Engineer: The target is small ribosomal subunit protein eS17 from a Candidatus Bathyarchaeota archaeon: MGKIYDSRIKGIARMLLLKYGDRFKDDYYANKEALKKIAKFRSKKLLNRVAGYITSVKSSAGKNQQEEVVEVGEG
The starting binder is a nanobody, numbered sequentially along its chain: QVQLQESGGGLVQAGGSLRLSCTYSGQTSDLTVFGWFRQAPGKERETVATILGDGIVKQYADAVKGRFTISRDNAKDTVYLEMNSLKPEDTAVYYCASRSLSSDSNKYTNWGQGTQVTVSS

Predicted structure:
């Protein structure tokens, strides 16, 4: 999650997320398989880094929204 | 959440140009997706163009490629759709919308009221 990604990796990943975002989820290995079906990468290293960033985007958001302390009951 | 308001619609001659504006407020980030959509009478609403909150990553429908440009002005909290070489088939109500790139759904959750664009021949 706190991994630093260079701007090239972010750019590729964000374009793929914009075009094919519903193909990805909070699952690194599933995202790797999805990426192989969507695009051709110059190297496994590039594919892995793009998959990592995509996974971090999916894991940091709406999957875990239950951090709030709920103080107000039904009124 | 994100509130959106369109402006800039109107009547224009075929071949003309028009710029739509979408002013937004609320919580946004580099991972907020803004989109322009349009709906002509009797037709389904369709995607026209999208832009990520970073202002860099963009996507266009085939029908508007080369004619329309989406952009963002961070200082004014505004997303633009610059429409050139307009055709009568571009006549529609244009909507601005937003969603999160990180959500599991590509569903747009925030919508503006729409602005009419009419292109006369």
């Amino acid at each position: 999650m706190g991994k630093i990604y260079d701007s090239r990796i972010k750019g590729i990943a964000r374009m793929l997320l914009l075009k094919y975002g519903d193909r990805f989820k909070d699952d690194y290995y599933a995202n790797k398989e999805a990426l192989k079906k969507i695009a051709k990468f110059r190297s496994k290293k590039l594919l892995n880094r793009v998959a990592g960033y995509i996974t971090s985007v999916k894991s940091s958001a709406g999957k875990n929204q239950q951090e709030e302390v709920v103080e107000v009951g039904e009124g | 959440q994100v509130q959106l308001q369109e402006s800039g619609g109107g009547l224009v001659q075929a071949g003309g140009s028009l710029r739509l504006s979408c002013t937004y407020s609320g919580q946004t980030s580099d991972l907020t997706v803004f989109g322009w959509f349009r709906q002509a009478p009797g037709k389904e609403r369709e995607t026209v163009a999208t832009i990520l909150g970073d202002g860099i990553v963009k996507q266009y429908a085939d029908a508007v490629k080369g004619r329309f440009t989406i952009s963002r002005d961070n200082a004014k909290d505004t997303v633009y759709l610059e429409m050139n070489s307009l055709k009568p088939e571009d006549t529609a109500v244009y909507y601005c919308a937003s969603r999160s790139l990180s959500s599991d759904s590509n569903k747009y959750t925030n919508w503006g009221q729409g602005t009419q664009v009419t292109v006369s021949s």
Where does it sit?

Analyst: On a mostly helical surface, spanning target Arg14 to Asp26 and Tyr53 to Lys58. All structures and binding effects here are computed, not measured. Each design is compared with the reference, the best so far.

Engineer: What about aspartate 54 to leucine in CDR2, with aspartate 104 to tyrosine in CDR3?

Analyst: Predicted binding is reduced. Binder Asp54 forms a salt bridge with target Arg14, which leucine cannot, while Asp104 only grazes target Lys58. The lost charge pair is a plausible cause, but the variant has no reliable pose.

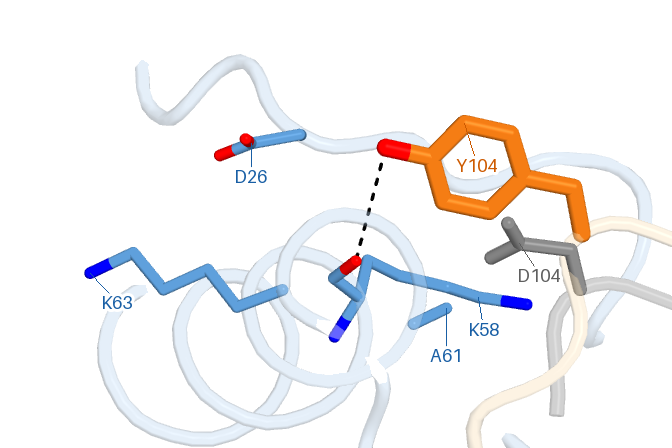
Aspartate 104 to tyrosine near target Asp26 and Lys58, with the old side chain gray, the new one orange and target residues blue. Throughout, dashed lines are the polar contacts of just the one model drawn; the text follows the consensus of the predictions, so the two can differ.

Engineer: Valine 33 to leucine in CDR1, with aspartate 54 to asparagine?

Analyst: The pair is predicted to be very harmful, and its placement is uncertain. Binder Val33 rests against target Leu18, where leucine may crowd it, and asparagine removes the charge facing target Arg14. Either could be responsible.

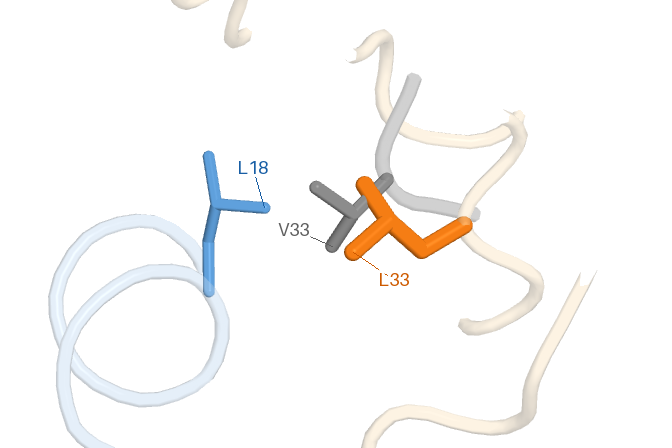
Valine 33 to leucine beside target Leu18.

Engineer: Valine 57 to leucine in CDR2?

Analyst: Predicted binding is essentially unchanged. The binder's valine touches target Arg14, Met15 and Leu18; leucine keeps the first two. The extra carbon apparently offers no advantage.

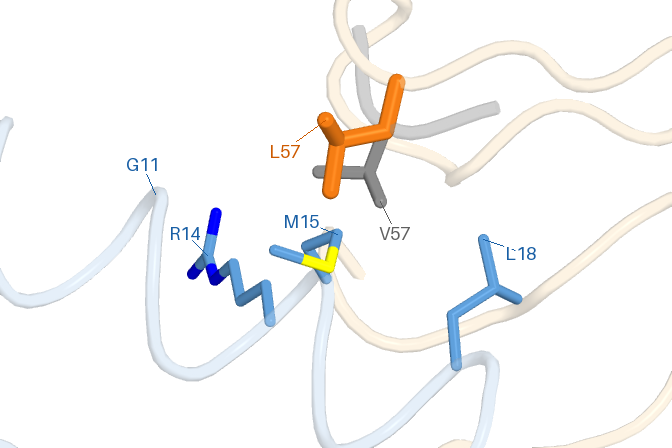
Valine 57 to leucine near target Arg14, Met15 and Leu18.

Engineer: Aspartate 104 to asparagine, with asparagine 106 to glycine, both in CDR3?

Analyst: That is predicted to be neutral. Binder Asn104 only skims target Gly21, Asp22 and Lys58, and Gly106 gives up the contact with target Asp22. Neither original side chain seems to contribute much.

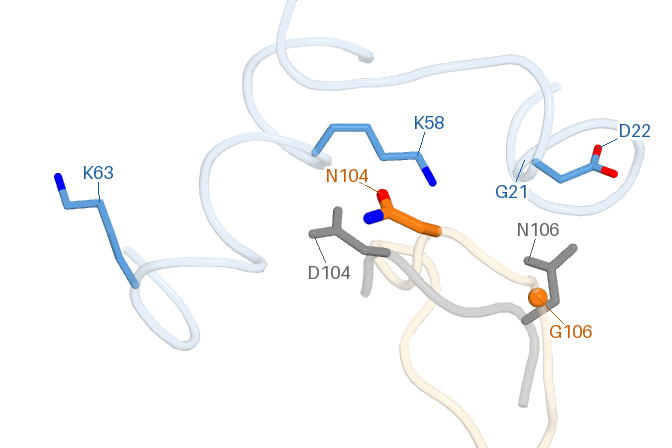
Aspartate 104 to asparagine and asparagine 106 to glycine near target Gly21, Asp22 and Lys58.

Engineer: Serine 103 to alanine, again with asparagine 106 to glycine?

Analyst: It is predicted to be harmless, with no gain. Binder residue 103 keeps its backbone hydrogen bond to target Lys58, which needs no serine hydroxyl. Glycine again loses touch with target Asp22.

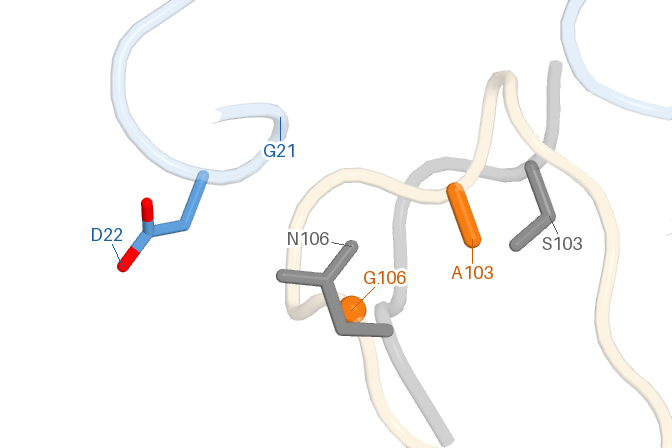
Serine 103 to alanine and asparagine 106 to glycine, with target Gly21 and Asp22.

Engineer: Asparagine 106 to leucine alone?

Analyst: This swap is predicted to strengthen binding, and it becomes the reference. Leucine lies against target Gly21 as well as Asp22, and binder Asp104 gains a salt bridge with target Lys58. Glycine leaves the helix backbone exposed, which a nonpolar side chain may cover well.

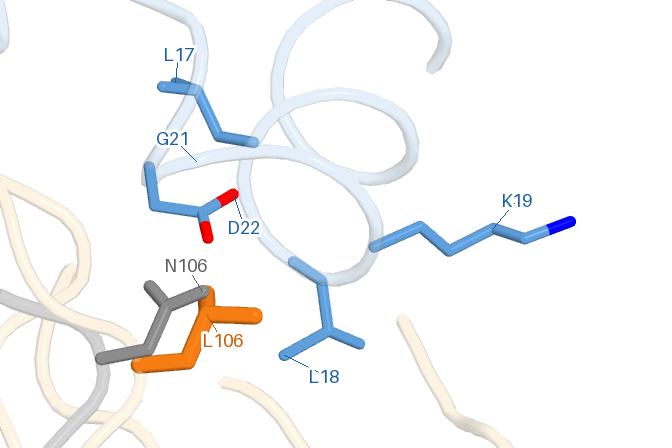
Asparagine 106 to leucine near target Leu18, Gly21 and Asp22.

Engineer: Aspartate 104 to serine, with leucine 106 back to asparagine?

Analyst: The design ranks lower. Binder Ser104 barely reaches target Lys58, so the salt bridge goes. Asn106 still meets target Gly21 and Asp22, suggesting that the nature of that contact matters, though the swaps cannot be separated.

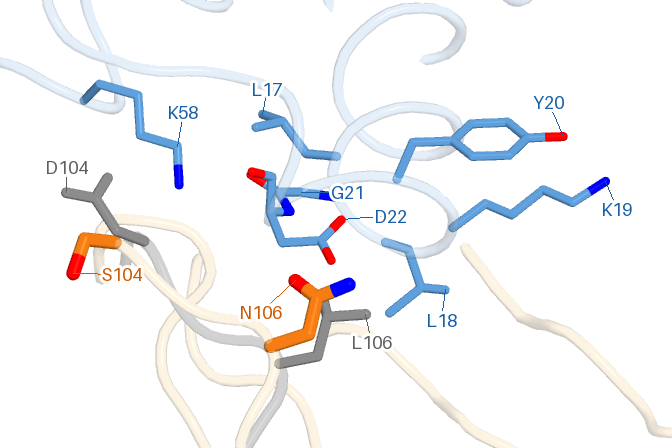
Leucine 106 to asparagine and aspartate 104 to serine near target Gly21, Asp22 and Lys58.

Engineer: Arginine 99 to tyrosine, with leucine 101 to valine, in CDR3?

Analyst: Predicted binding is sharply reduced, and no dependable pose emerges. In the reference, binder Arg99 hydrogen-bonds to the backbone of target Leu18, while Leu101 nestles against target Arg14, Leu17 and Leu18. Tyrosine may miss that bond, and valine may be too short.

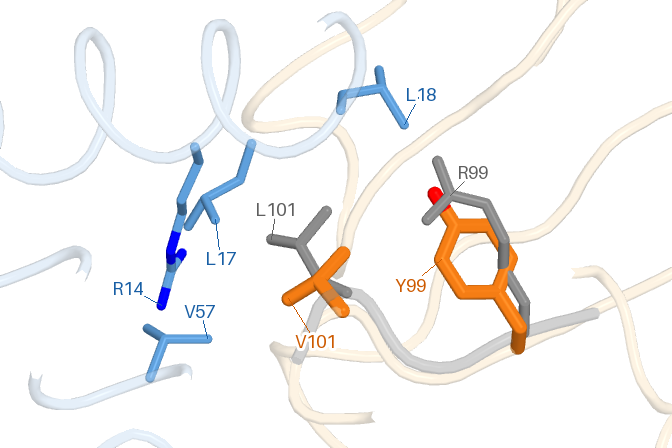
Leucine 101 to valine and arginine 99 to tyrosine, overlaid on the earlier pose near target Arg14, Leu17 and Leu18.

Engineer: Aspartate 104 to tyrosine, with serine 105 to threonine?

Analyst: Together they are predicted to be beneficial, giving a new reference. Binder Tyr104 trades the salt bridge for packing against target Lys25 and Lys58, whose long carbon chains can suit an aromatic ring. Thr105 brushes target Asp22, where serine had no stable contact. Tyrosine's role looks larger, but it is not isolated.

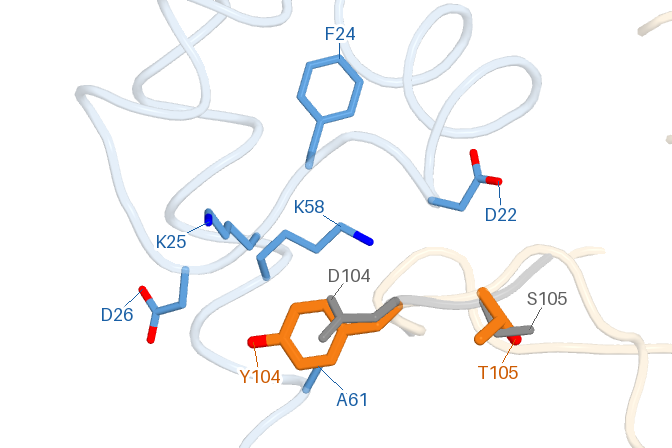
Aspartate 104 to tyrosine and serine 105 to threonine near target Asp22, Lys25 and Lys58.

Engineer: The binder's own lysine 58 to phenylalanine, in CDR2?

Analyst: That swap is predicted to be strongly deleterious, leaving the pose unresolved. The lysine only grazes target Met15 and Leu18, so its contacts do not explain the drop.

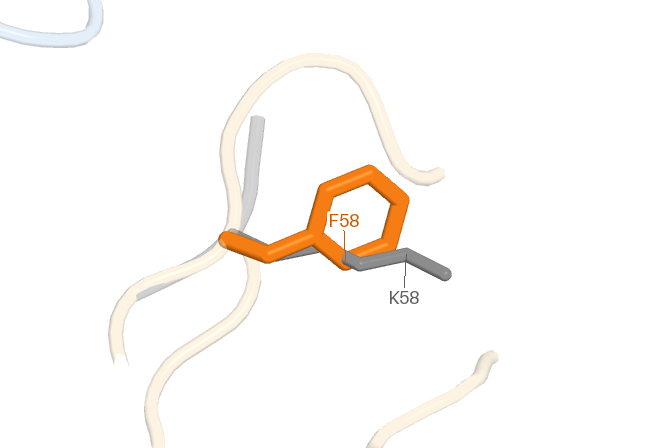
Binder lysine 58 to phenylalanine, overlaid on the earlier pose, with no target residue close enough to draw.

Engineer: Threonine 50 to isoleucine in CDR2, with serine 103 to arginine?

Analyst: The design ranks about level, so the reference stays. Binder Ile50 meets target Leu18 more fully, and Arg103 keeps the backbone bond while adding a salt bridge to target Glu68. Binder Leu101 and Tyr104 gain hydrogen bonds, but Val57 and Gln59 lose contact with target Arg14 and Lys19, respectively. The changes may cancel.

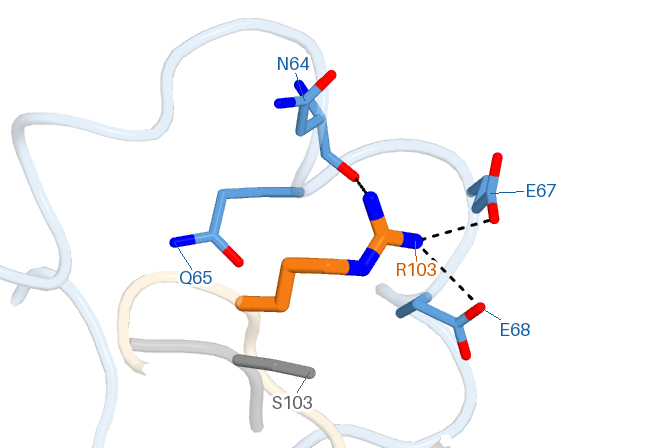
Serine 103 to arginine near target Gln65 and Glu68, with the old binder overlaid on the new pose.

Engineer: Serine 100 to phenylalanine, with leucine 101 to tyrosine?

Analyst: They are predicted to weaken binding greatly, with no trustworthy pose. Binder Ser100 hardly touches target Gln65, but Leu101 sits against target Arg14, Leu17 and Leu18. Two rings may be too bulky here.

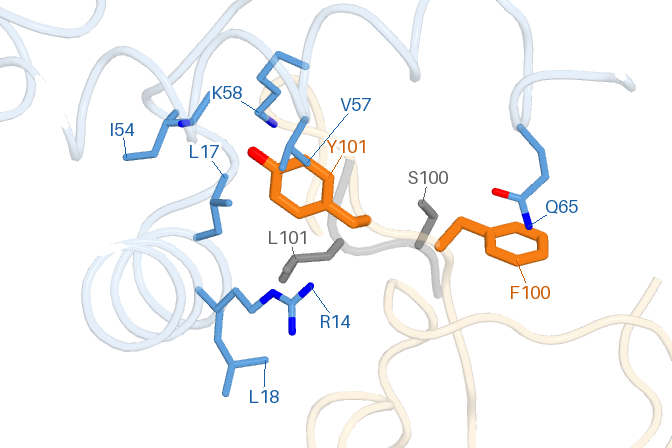
Leucine 101 to tyrosine and serine 100 to phenylalanine, overlaid on the earlier pose near target Leu17, Leu18 and Gln65.

Engineer: Threonine 50 to isoleucine, with tyrosine 104 to arginine?

Analyst: This is predicted to be harmful. Binder Arg104 only skims target Asp22 and Lys58, losing tyrosine's packing and bringing positive charge near lysines. Binder Ser102 gains a backbone bond to target Lys58, while Val57 leaves target Arg14. Ile50 again meets target Leu18 and featured in a neutral design, so arginine is the likelier cause.

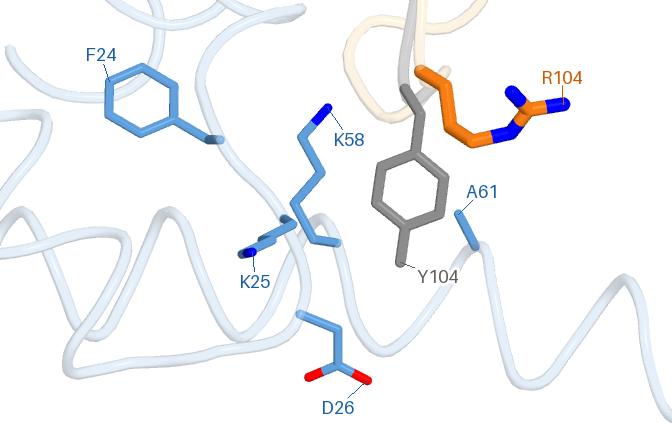
Tyrosine 104 to arginine near target Lys25 and Lys58.

Engineer: Aspartate 54 to asparagine, with leucine 106 to valine?

Analyst: The design ranks far lower. Binder Val106 retains target Gly21 and Asp22, but Asn54 barely reaches target Arg14. Binder Val57 loses that arginine too, and a new salt bridge to it from binder Asp30 does not rescue the design. Asp54's charge probably matters, though valine may share the blame.

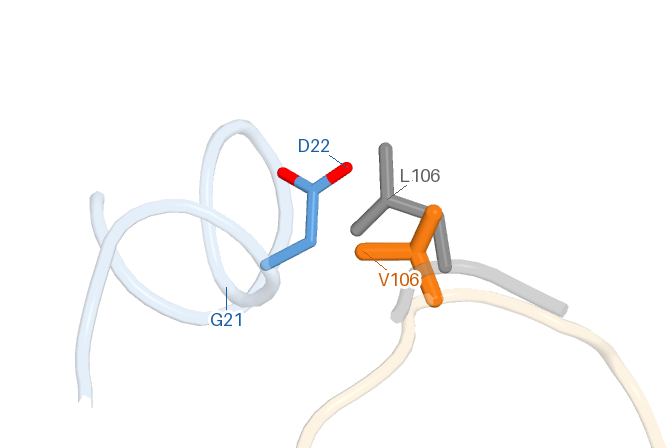
Leucine 106 to valine near target Gly21 and Asp22, with the old binder overlaid on the new pose.

Engineer: Threonine 105 to valine, with leucine 106 to lysine?

Analyst: Predicted binding is greatly reduced. Binder Val105 brushes target Asp22 as threonine does, but Lys106 leaves target Gly21 and Asp22 to hydrogen-bond with the backbone of Leu18 and Lys19. The pose shifts, and binder Arg99 loses its bond to target Leu18, perhaps displaced by the lysine.

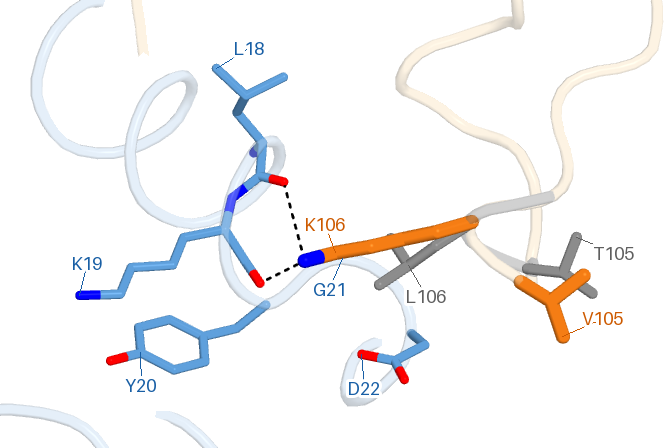
Leucine 106 to lysine and threonine 105 to valine near target Leu18, Lys19 and Asp22, with the old binder overlaid on the new pose.

Engineer: Valine 57 to asparagine, with serine 102 to arginine?

Analyst: Predicted binding is improved, making this the reference. Binder Asn57 touches target Leu18 instead of Arg14 and Met15. Arg102 keeps serine's contact with target Val57, drops Ala61 and adds a hydrogen bond to Val57's backbone. Binder Leu101 gains a backbone bond to target Lys58, while Gln59 loses target Lys19. Arginine may anchor the helix end, but neither swap is isolated.

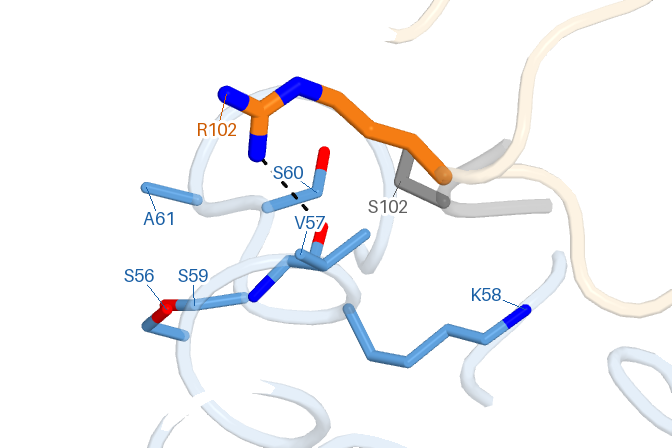
Serine 102 to arginine near target Val57, Lys58 and Ala61.

Engineer: Which design is best overall?

Analyst: That one, carrying Asn57, Arg102, Tyr104, Thr105 and Leu106. It ranks far above the start, with a confidently predicted interface: QVQLQESGGGLVQAGGSLRLSCTYSGQTSDLTVFGWFRQAPGKERETVATILGDGINKQYADAVKGRFTISRDNAKDTVYLEMNSLKPEDTAVYYCASRSLRSYTLKYTNWGQGTQVTVSS

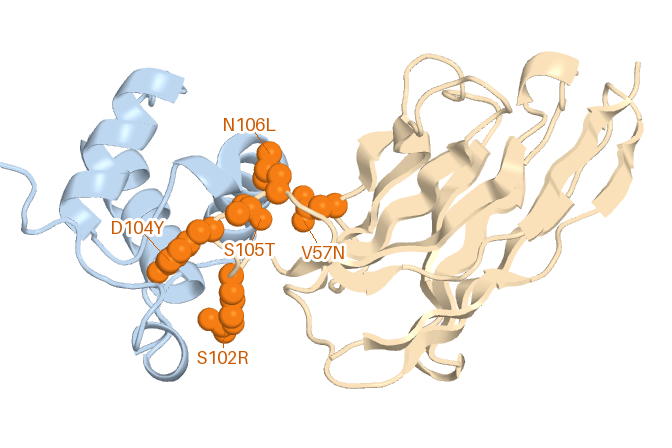
The final complex, target pale blue and binder pale orange, with side chains changed from the start as orange spheres.

Engineer: What does this target want from a binder?

Analyst: The predictions favor nonpolar packing around target Arg14, Leu17 and Leu18, supplied by binder Leu31, Val33, Leu52 and Leu101. Beside it, they favor acidic Asp54 facing target Arg14, and Arg99 reaching the backbone of target Leu18.

Further along CDR3, they favor Leu106 over target Gly21 and Asp22, aromatic Tyr104 against target Lys25 and Lys58, and Arg102 at target Val57. Binder position 103 bonds through its backbone and tolerates varied side chains.

They disfavor neutralizing binder Asp54, resizing Leu101, placing positive charge at 104 or 106, and putting phenylalanine at binder 58. Apart from that last warning and the gain from Leu106, these preferences rest on paired swaps or modelled contacts, so they are less certain.